The site on this type II toxin-antitoxin system MqsR family toxin, from Planococcaceae, poses a problem of mixed charge. Arginines and lysines lie among acidic residues, with a few hydrophobic side chains between them, so a binder must pair charges while covering the nonpolar surface.

Target sequence: MEEDEKVVALNKFQMMIRSGKRYFVRRNRNGVSHIQQLADLGITNIEEAWEIILELEVGHCVGGPQYDWDDRSLGRVVWIYKVEVNEIITYIKLKDEELIRGCVCISFHEDQP

Starting nanobody (VHH): QVQLQESGGGLVQAGGSLRLSCAASGSIFIILAMDWDRQAPGKQRELVATIPSDGRTEYADSVKGRFTISRDNAKNTVYLQMNSLKPEDTAVYYCNAYVEEPGGPQKDYWGQGTQVTVSS

The two are predicted to dock like this:
């Protein structure tokens, strides 16, 4: 039951990304730009980040569903994944905004810096 | 195609206010979100504020409580009200529109930027 929900969520995110319904949040974290956060993982641009997300497996899921504080009925859930990118454990947070921005990548950075 | 025209930048003393505007125009389009980003000299571009089409605004921590993003849907225009300005707010401010085009993937459109300079 819980495993099925993780499978459904990941498939939905990946389908939205493949259809071009994807939005990367350009957020600074502790003074570090989103571009530098990606560079610290050895990747050069947001498109590489999407390619990595497309290769996620259910076993990378470490958190969720967390519902958006505004409205559960809108299907706005957050899921958290961890995966190794260039030998660095990487923290990825995705938000389901299917009716608006699609798959929203809120976080993509080195885990626990 | 969507064109973005920013306006409202300029020189202001610390503690002052400015209001930026960004008007979207062009062929048939659906705007899913509009953003303000900024880039200070020698720094990378950063998100300042976003207003998705459902109106749920989000802000960078450095501007919360001082800046307000708003949207006039009838004019396809987004605004950034900047109050209590600080020298560290000095940057080129860029407007972005995240657009769903008919039959195609979603795309980002960027304005040319407007300079904001905050003197101490």
């Amino acid at each position: 039951m819980e495993e099925d929900e993780k499978v459904v969520a990941l498939n939905k995110f990946q389908m939205m990304i493949r259809s071009g319904k994807r939005y990367f949040v350009r957020r600074n974290r502790n003074g570090v730009s989103h571009i530098q956060q990606l560079a610290d993982l050895g990747i050069t641009n947001i498109e590489e980040a999407w390619e990595i997300i497309l290769e996620l497996e259910v076993g990378h899921c470490v958190g969720g569903p967390q519902y958006d504080w505004d409205d559960r009925s809108l299907g706005r859930v957050v899921w958290i994944y961890k995966v190794e990118v260039n030998e660095i454990i990487t923290y990825i947070k995705l938000k389901d905004e299917e009716l608006i921005r699609g798959c929203v990548c809120i976080s993509f950075h080195e885990d626990q810096p | 195609q969507v064109q973005l025209q920013e306006s409202g930048g300029g020189l202001v003393q610390a503690g002052g206010s400015l209001r930026l505007s960004c008007a979207a125009s062009g062929s048939i389009f659906i705007i899913l979100a509009m953003d303000w980003d900024r880039q200070a000299p020698g720094k990378q571009r950063e998100l300042v504020a976003t207003i998705p089409s459902d109106g749920r605004t989000e802000y960078a921590d450095s501007v919360k409580g001082r800046f307000t993003i708003s949207r006039d849907n009838a004019k396809n225009t987004v605004y950034l009200q900047m109050n209590s300005l600080k020298p560290e707010d000095t940057a080129v401010y860029y407007c972005n529109a995240y657009v769903e085009e008919p039959g195609g993937p979603q795309k980002d459109y960027w304005g040319q930027g407007t300079q904001v300079t905050v003197s101490s």

Residues are numbered sequentially along each chain, not by an antibody scheme. All structures and shifts in binding described here came from prediction, not experiment.

At the start, the binder's framework lay against the target's Arg26, Asn28 and Ser33. CDR1 reached Tyr23, Arg26, Ile100 and Arg101, CDR2 faced the charged region around Arg76 and Lys95, and CDR3 ran beside Lys21 to Tyr23. Each step altered the parent, meaning the best design up to that point.

## Step 1: positions 35, 56 and 106

Changing aspartate 35 to alanine, arginine 56 to leucine and glutamine 106 to threonine sent computed binding sharply down. No reliable pose emerged. In CDR1, Asp35 had hydrogen-bonded to the target's Tyr23 and formed a salt bridge with Arg26, which alanine cannot do. Arg56 in CDR2 had rested on target Asp70, Leu74 and Arg76, and Gln106 in CDR3 on Lys21. Any of these changes could have been responsible.

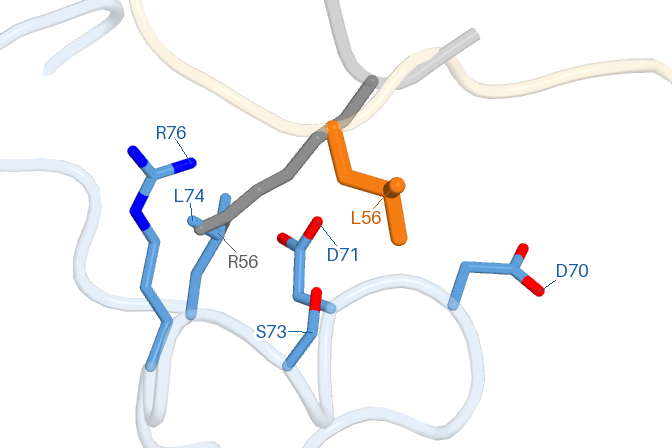
Arginine 56 to leucine near Asp70, Leu74 and Arg76, with the old side chain gray, the new one orange and target residues blue. Here and below, any dashes link polar atoms that lie close in one sampled model; the text counts only contacts that most of the models share.

## Step 2: position 50

Threonine 50 to glutamine, in CDR2, was strongly disfavored by the calculation. The threonine had only grazed the target's Tyr23 and Arg101, and the variant could not be placed with confidence. So light a contact explains little, though the longer side chain may have lacked room.

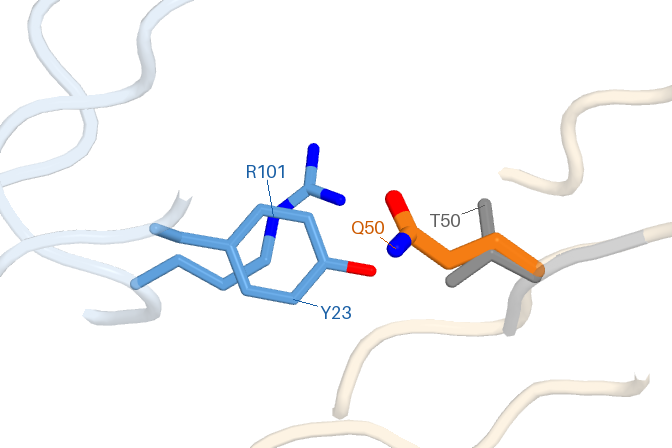
Threonine 50 to glutamine, overlaid on the parent's pose, beside target Tyr23 and Arg101.

## Step 3: positions 56 and 98

With arginine 56 changed to alanine and tyrosine 98 to aspartate, the design ranked far worse. Its pose was uncertain. Tyr98 in CDR3 had lain against the target's Tyr23 and Arg101 and hydrogen-bonded to the backbone of Arg22. Aspartate lacks that reach and flat surface, but the binder's long Arg56 side chain was lost too, so the causes could not be separated.

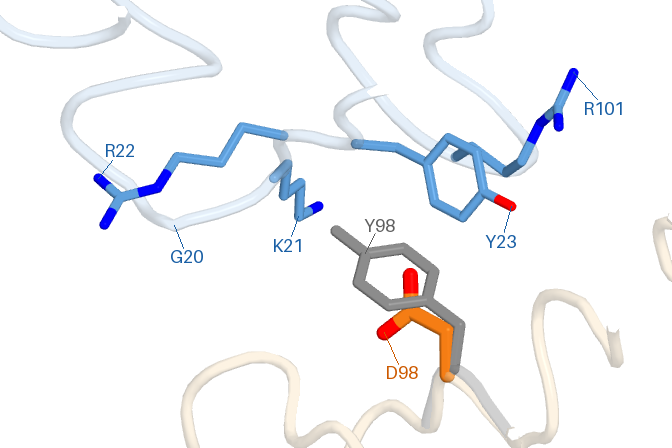
Tyrosine 98 to aspartate, overlaid on the parent's pose, near target Arg22, Tyr23 and Arg101.

## Step 4: position 58

Glutamate 58 to isoleucine made the nanobody much less likely to bind, by the model. This CDR2 carboxylate had formed salt bridges with the target's Arg27, Lys95 and Arg101, despite the nearby Glu97. The variant found no convincing pose, probably because isoleucine left that basic cluster without a countercharge.

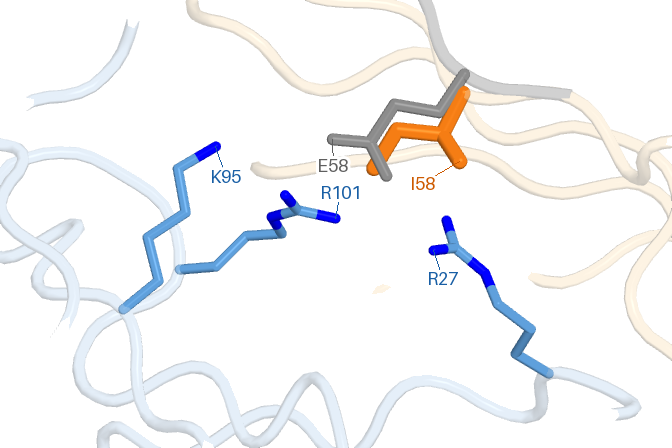
Glutamate 58 to isoleucine, overlaid on the parent's pose, among target Arg27, Lys95 and Arg101.

## Step 5: position 54

Aspartate 54 to asparagine scored far below the parent. In CDR2, Asp54 had paired with the target's Arg76 and leaned on Ile100, whereas the variant had no dependable pose. Asparagine is nearly the same size and shape but neutral, which suggested that the charge itself mattered.

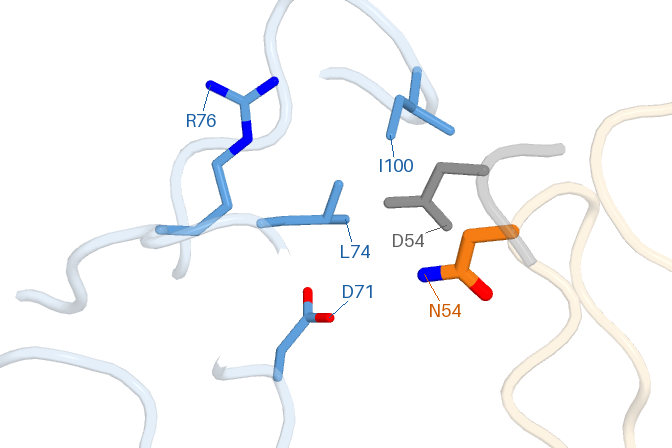
Aspartate 54 to asparagine beside target Arg76 and Ile100.

## Step 6: positions 53, 54 and 98

Serine 53 to phenylalanine, aspartate 54 to tyrosine and tyrosine 98 to aspartate together ranked far worse. The model could not settle on a complex. A ring replaced the CDR2 serine that had brushed target Ile100, while both the acid facing Arg76 and the ring against Tyr23 were removed. Given step 5, losing the binder's Asp54 may have been enough.

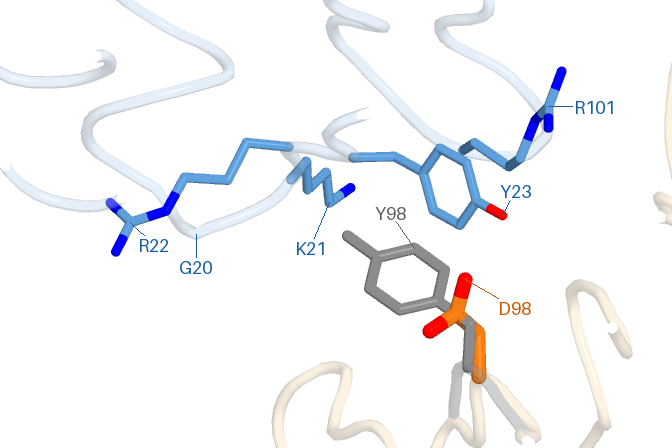
Tyrosine 98 to aspartate, overlaid on the parent's pose, with target Gly20 to Tyr23 and Arg101.

## Step 7: positions 56, 98 and 106

When arginine 56 was changed to lysine, tyrosine 98 to threonine and glutamine 106 to asparagine, computed binding went up substantially. This design became the parent.

Lys56 stayed near the like charge of target Arg76, but formed a salt bridge with Asp68 and a hydrogen bond with Ser73. Asn106 gave up the glutamine's bond to the target's Arg22 backbone, bonding instead to Lys21 and, backbone to backbone, to Gly20. The binder's Pro105 also settled on Gly20, and its Asp35 against Tyr23. Thr98 only skimmed Tyr23, so the new contacts plausibly outweighed the loss of the ring, although no one change could be credited.

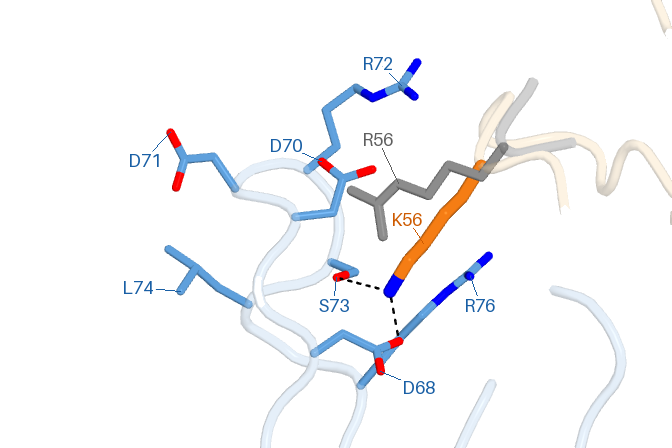
Arginine 56 to lysine near target Asp68, Ser73 and Arg76.

## Step 8: position 52

Proline 52 to leucine, in CDR2, was favored by the calculation and was carried forward. Proline had contacted the target's Arg101, and leucine reached Ile100 as well. Covering more of this nonpolar patch probably accounted for the gain, even though the binder's Asp35 stopped packing against Tyr23.

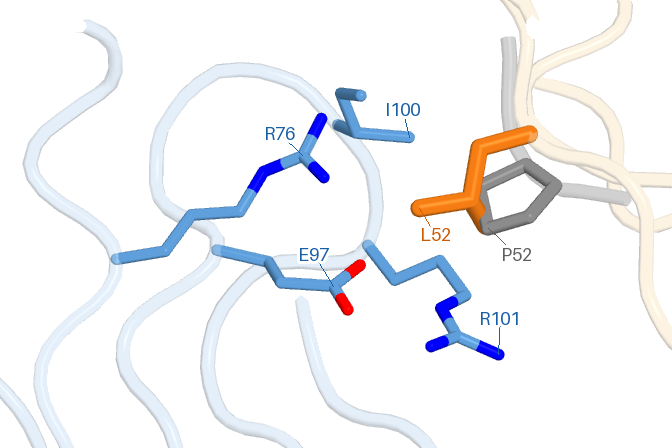
Proline 52 to leucine beside target Ile100 and Arg101.

## Step 9: position 100

Glutamate 100 to leucine, in the binder's CDR3, left computed binding about level, and the parent stayed. Both side chains made only glancing contact with the target's Lys21. The acid had formed no salt bridge there, so there was apparently little to lose.

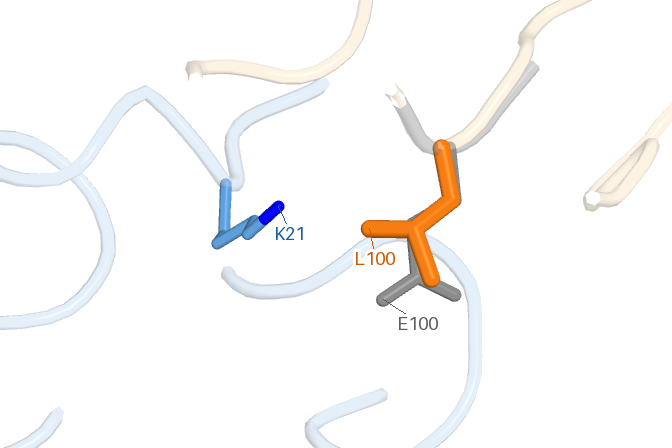
Binder glutamate 100 to leucine near target Lys21.

## Step 10: position 32

Computed binding fell steeply on changing leucine 32 to phenylalanine. This CDR1 leucine had sat against the target's Ile100, and the variant yielded no trustworthy pose. Since both residues are hydrophobic, the likely problem was the size or shape of the rigid ring.

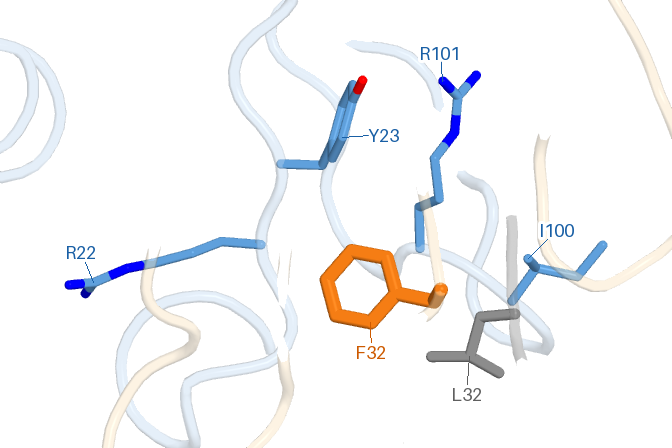
Leucine 32 to phenylalanine near target Tyr23, Ile100 and Arg101.

## Step 11: positions 98 and 105

Threonine 98 to leucine with proline 105 to tyrosine ranked about the same as the parent, and neither was kept. Leu98 regained packing against the target's Tyr23 and Arg101. However, Tyr105 only brushed target Ser19 and Gly20, where proline had sat snugly on the glycine, and the binder's Asn106 lost its hydrogen bond to Lys21. Gains and losses may have cancelled.

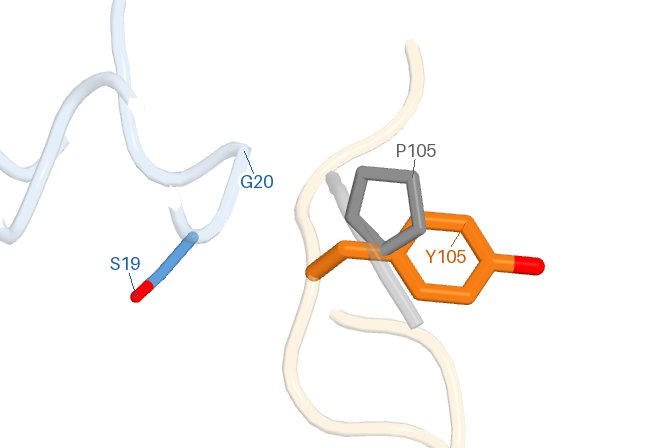
Proline 105 to tyrosine beside target Ser19 and Gly20.

## Step 12: positions 98 and 100

Changing threonine 98 to tyrosine and glutamate 100 to leucine made the design more likely to bind, by the model, and it became the parent. Tyr98 again lay on the target's Tyr23 and Arg101 and bonded to the Arg22 backbone. The binder's Leu100 still hardly met Lys21, and its Asn106 lost the hydrogen bond to that lysine. Because Leu100 alone had been neutral in step 9, the tyrosine probably supplied the gain, offering both a packing surface and a hydroxyl.

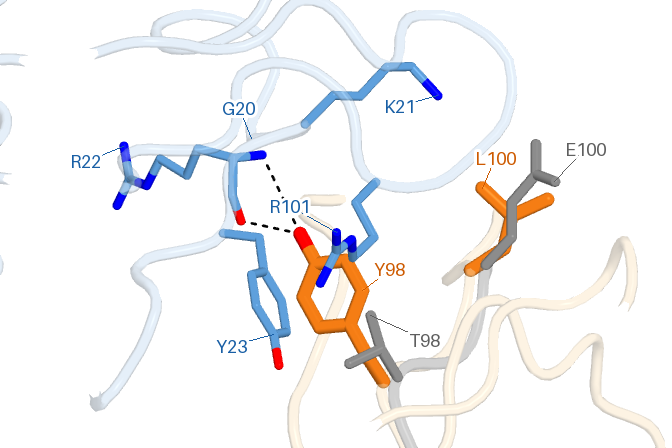
Threonine 98 to tyrosine and glutamate 100 to leucine, with target Lys21, Arg22, Tyr23 and Arg101.

## Step 13: positions 53 and 98

Serine 53 to glycine plus tyrosine 98 to tryptophan scored far below the parent. Trp98 packed against the target's Arg22, Tyr23 and Arg101 but lacked the tyrosine's hydrogen bond, and Gly53 lost the serine's faint contact with Ile100. The missing bond, the bulkier ring or a more flexible CDR2 could each have contributed.

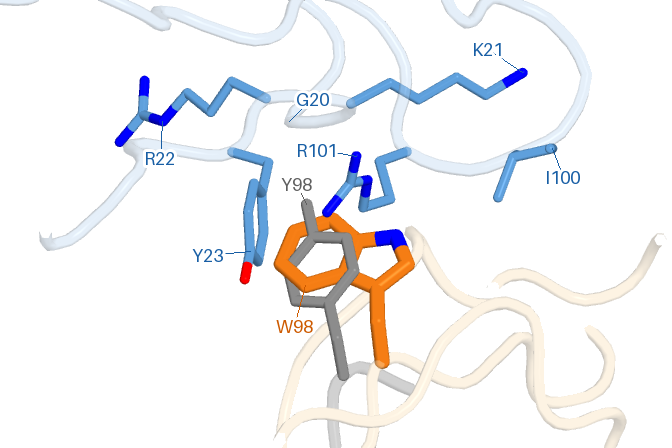
Tyrosine 98 to tryptophan near target Arg22, Tyr23 and Arg101.

## Step 14: positions 52, 98 and 104

The calculation strongly disfavored combining leucine 52 to tyrosine, tyrosine 98 to leucine and glycine 104 to leucine. No clear pose resulted. A ring may have crowded the place Leu52 had filled against target Ile100 and Arg101, and Leu98 had no hydroxyl for the Arg22 backbone. Replacing Gly104, which had just grazed target Ser19, may also have restricted the turn of CDR3.

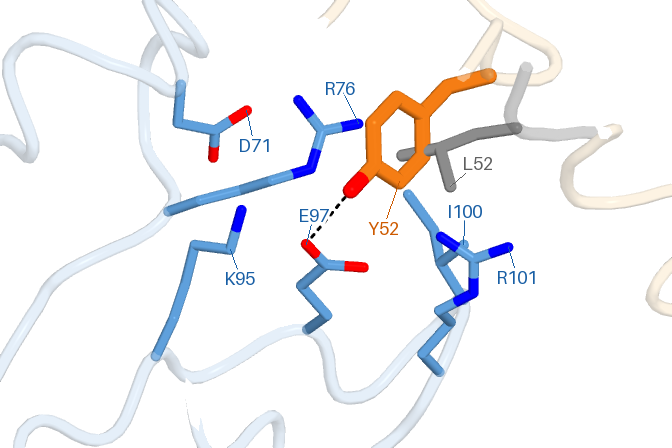
Leucine 52 to tyrosine near target Arg76, Ile100 and Arg101.

## Step 15: positions 53, 56 and 98

Serine 53 to leucine, lysine 56 to valine and tyrosine 98 to proline took computed binding far down. In this parent, Lys56 bonded to the target's Asp70 backbone and formed a salt bridge with Asp71; valine merely rested on Asp71. Pro98 kept contact with target Tyr23 and Arg101 but not the bond to Arg22, and neither Leu53 nor Asp54 held on to Ile100. New CDR3 contacts with target Lys21, from Glu101, Gly104 and Asn106, evidently did not compensate.

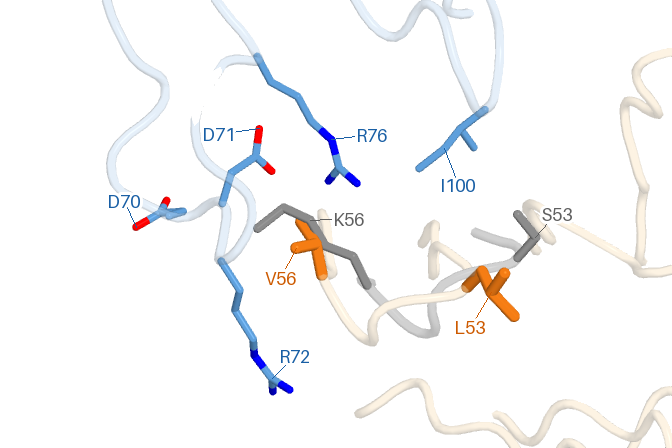
Lysine 56 to valine and serine 53 to leucine, with target Asp70, Asp71 and Ile100.

## Step 16: positions 33, 52 and 56

A design changing alanine 33 to glutamate, leucine 52 to phenylalanine and lysine 56 to isoleucine ranked far worse. Its placement was unreliable. Ala33 in CDR1 and Leu52 had both lain against the target's Arg101, so larger residues may have crowded it, even one of opposite charge. Isoleucine also removed the binder's charge facing target Asp71.

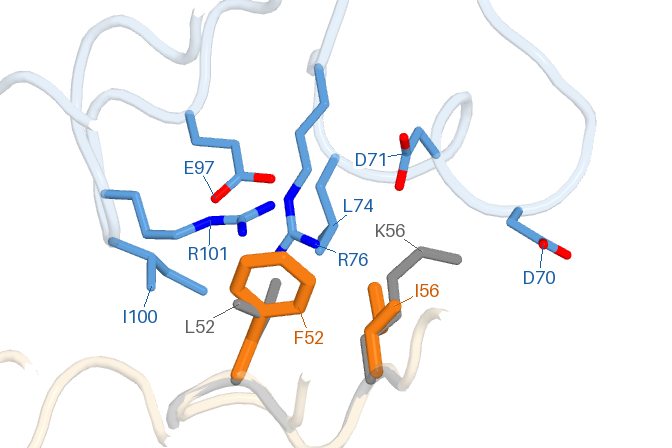
Leucine 52 to phenylalanine and lysine 56 to isoleucine, overlaid on the parent's pose, near target Asp71, Ile100 and Arg101.

## Step 17: position 106

Asparagine 106 to arginine was less likely to bind, by the model. The arginine lay along the target's Lys21 and reached the backbone of Ile100 and Arg101, but the backbone bond to Gly20 disappeared, as did the packing of the binder's Pro105. In the framework, Gln44 gained hydrogen bonds to target Ser33, while Glu46 lost its bond to Asn28 and Leu47 its backbone bond to Arg26. The long side chain seemed to have shifted the whole nanobody.

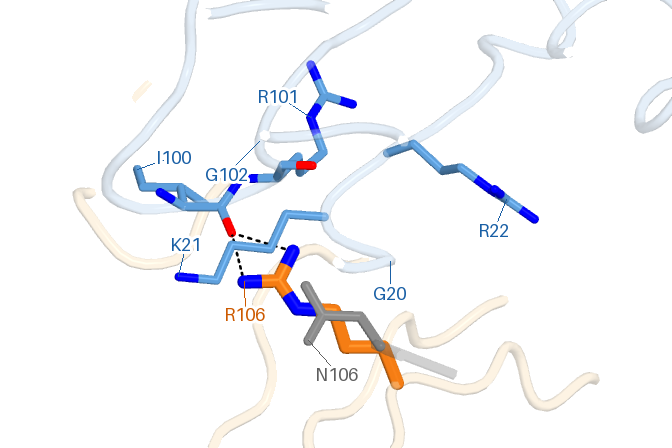
Asparagine 106 to arginine near target Gly20, Lys21, Ile100 and Arg101.

## Step 18: position 56

Lysine 56 to arginine scored about level with the parent and was not adopted. Arginine left the target's Asp70 and Asp71 for a salt bridge with Glu97, resting on Arg76 and approaching Lys95 despite their like charges. Either base could apparently find an acidic partner, which cautions against crediting step 7 to lysine alone.

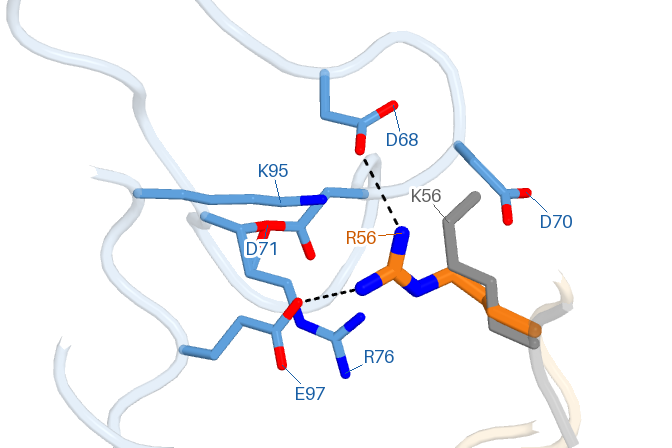
Lysine 56 to arginine among target Asp71, Arg76, Lys95 and Glu97.

## Step 19: positions 50, 104 and 105

Changing threonine 50, glycine 104 and proline 105 each to isoleucine was heavily disfavored by the calculation. Ile50 packed against the target's Arg101, while the binder's Ala33 lost its contact there. Ile104 made no lasting contact, and Ile105 sat on target Gly20 as proline had. These modest differences did not explain so large a drop, though a distorted CDR3 was possible.

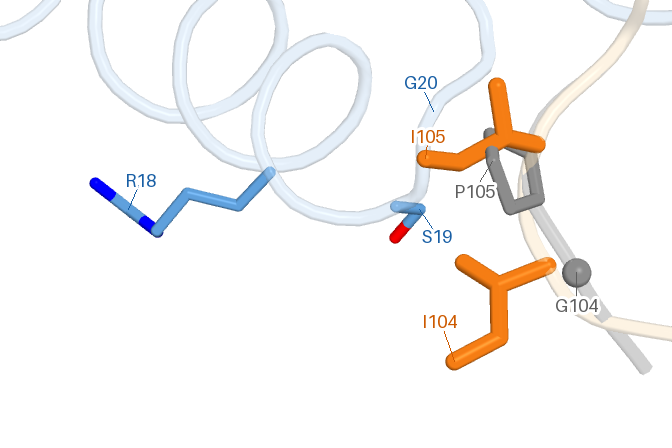
Proline 105 and glycine 104 to isoleucine, beside target Arg18, Ser19 and Gly20.

## The best design

The design from step 12 was the best overall and ranked far better than the start, with a confidently predicted interface. It carried proline 52 to leucine, arginine 56 to lysine, glutamate 100 to leucine and glutamine 106 to asparagine, with Tyr98 restored.

Final sequence: QVQLQESGGGLVQAGGSLRLSCAASGSIFIILAMDWDRQAPGKQRELVATILSDGKTEYADSVKGRFTISRDNAKNTVYLQMNSLKPEDTAVYYCNAYVLEPGGPNKDYWGQGTQVTVSS

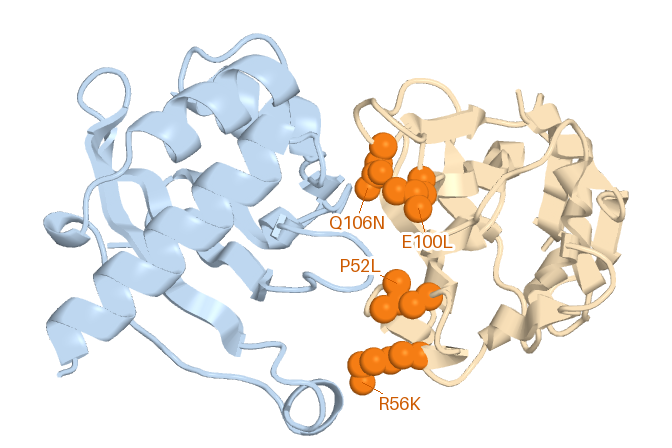
The final complex, with the target pale blue, the binder pale orange and side chains that differ from the start as orange spheres.

## What the target wants

The predictions favored acids facing the target's basic residues: Asp54 against Arg76, and Glu58 against Lys95 and Arg101. The binder's Asp35 and Asp37 paired with target Arg26, alongside framework contacts from Leu47 and Trp110, though none of these was tested alone. At binder position 56, lysine and arginine served about equally.

Around target Ile100 and Arg101, the model preferred leucine at binder positions 32 and 52, with the small Ala33 and Thr50 retained. Tyrosine at 98 did best, combining packing on target Tyr23 and Arg101 with a bond to the Arg22 backbone. The binder's Pro105 and Asn106 held CDR3 against target Gly20, while its position 100 accepted either glutamate or leucine.

The calculations argued against neutralizing Asp54 or Glu58, and against Phe32, Gln50 or Arg106 in the binder. Rings at 52, uncharged residues at 56 and replacements of Ser53 or Gly104 appeared only in poorly ranked combinations, so the case for avoiding them was less certain.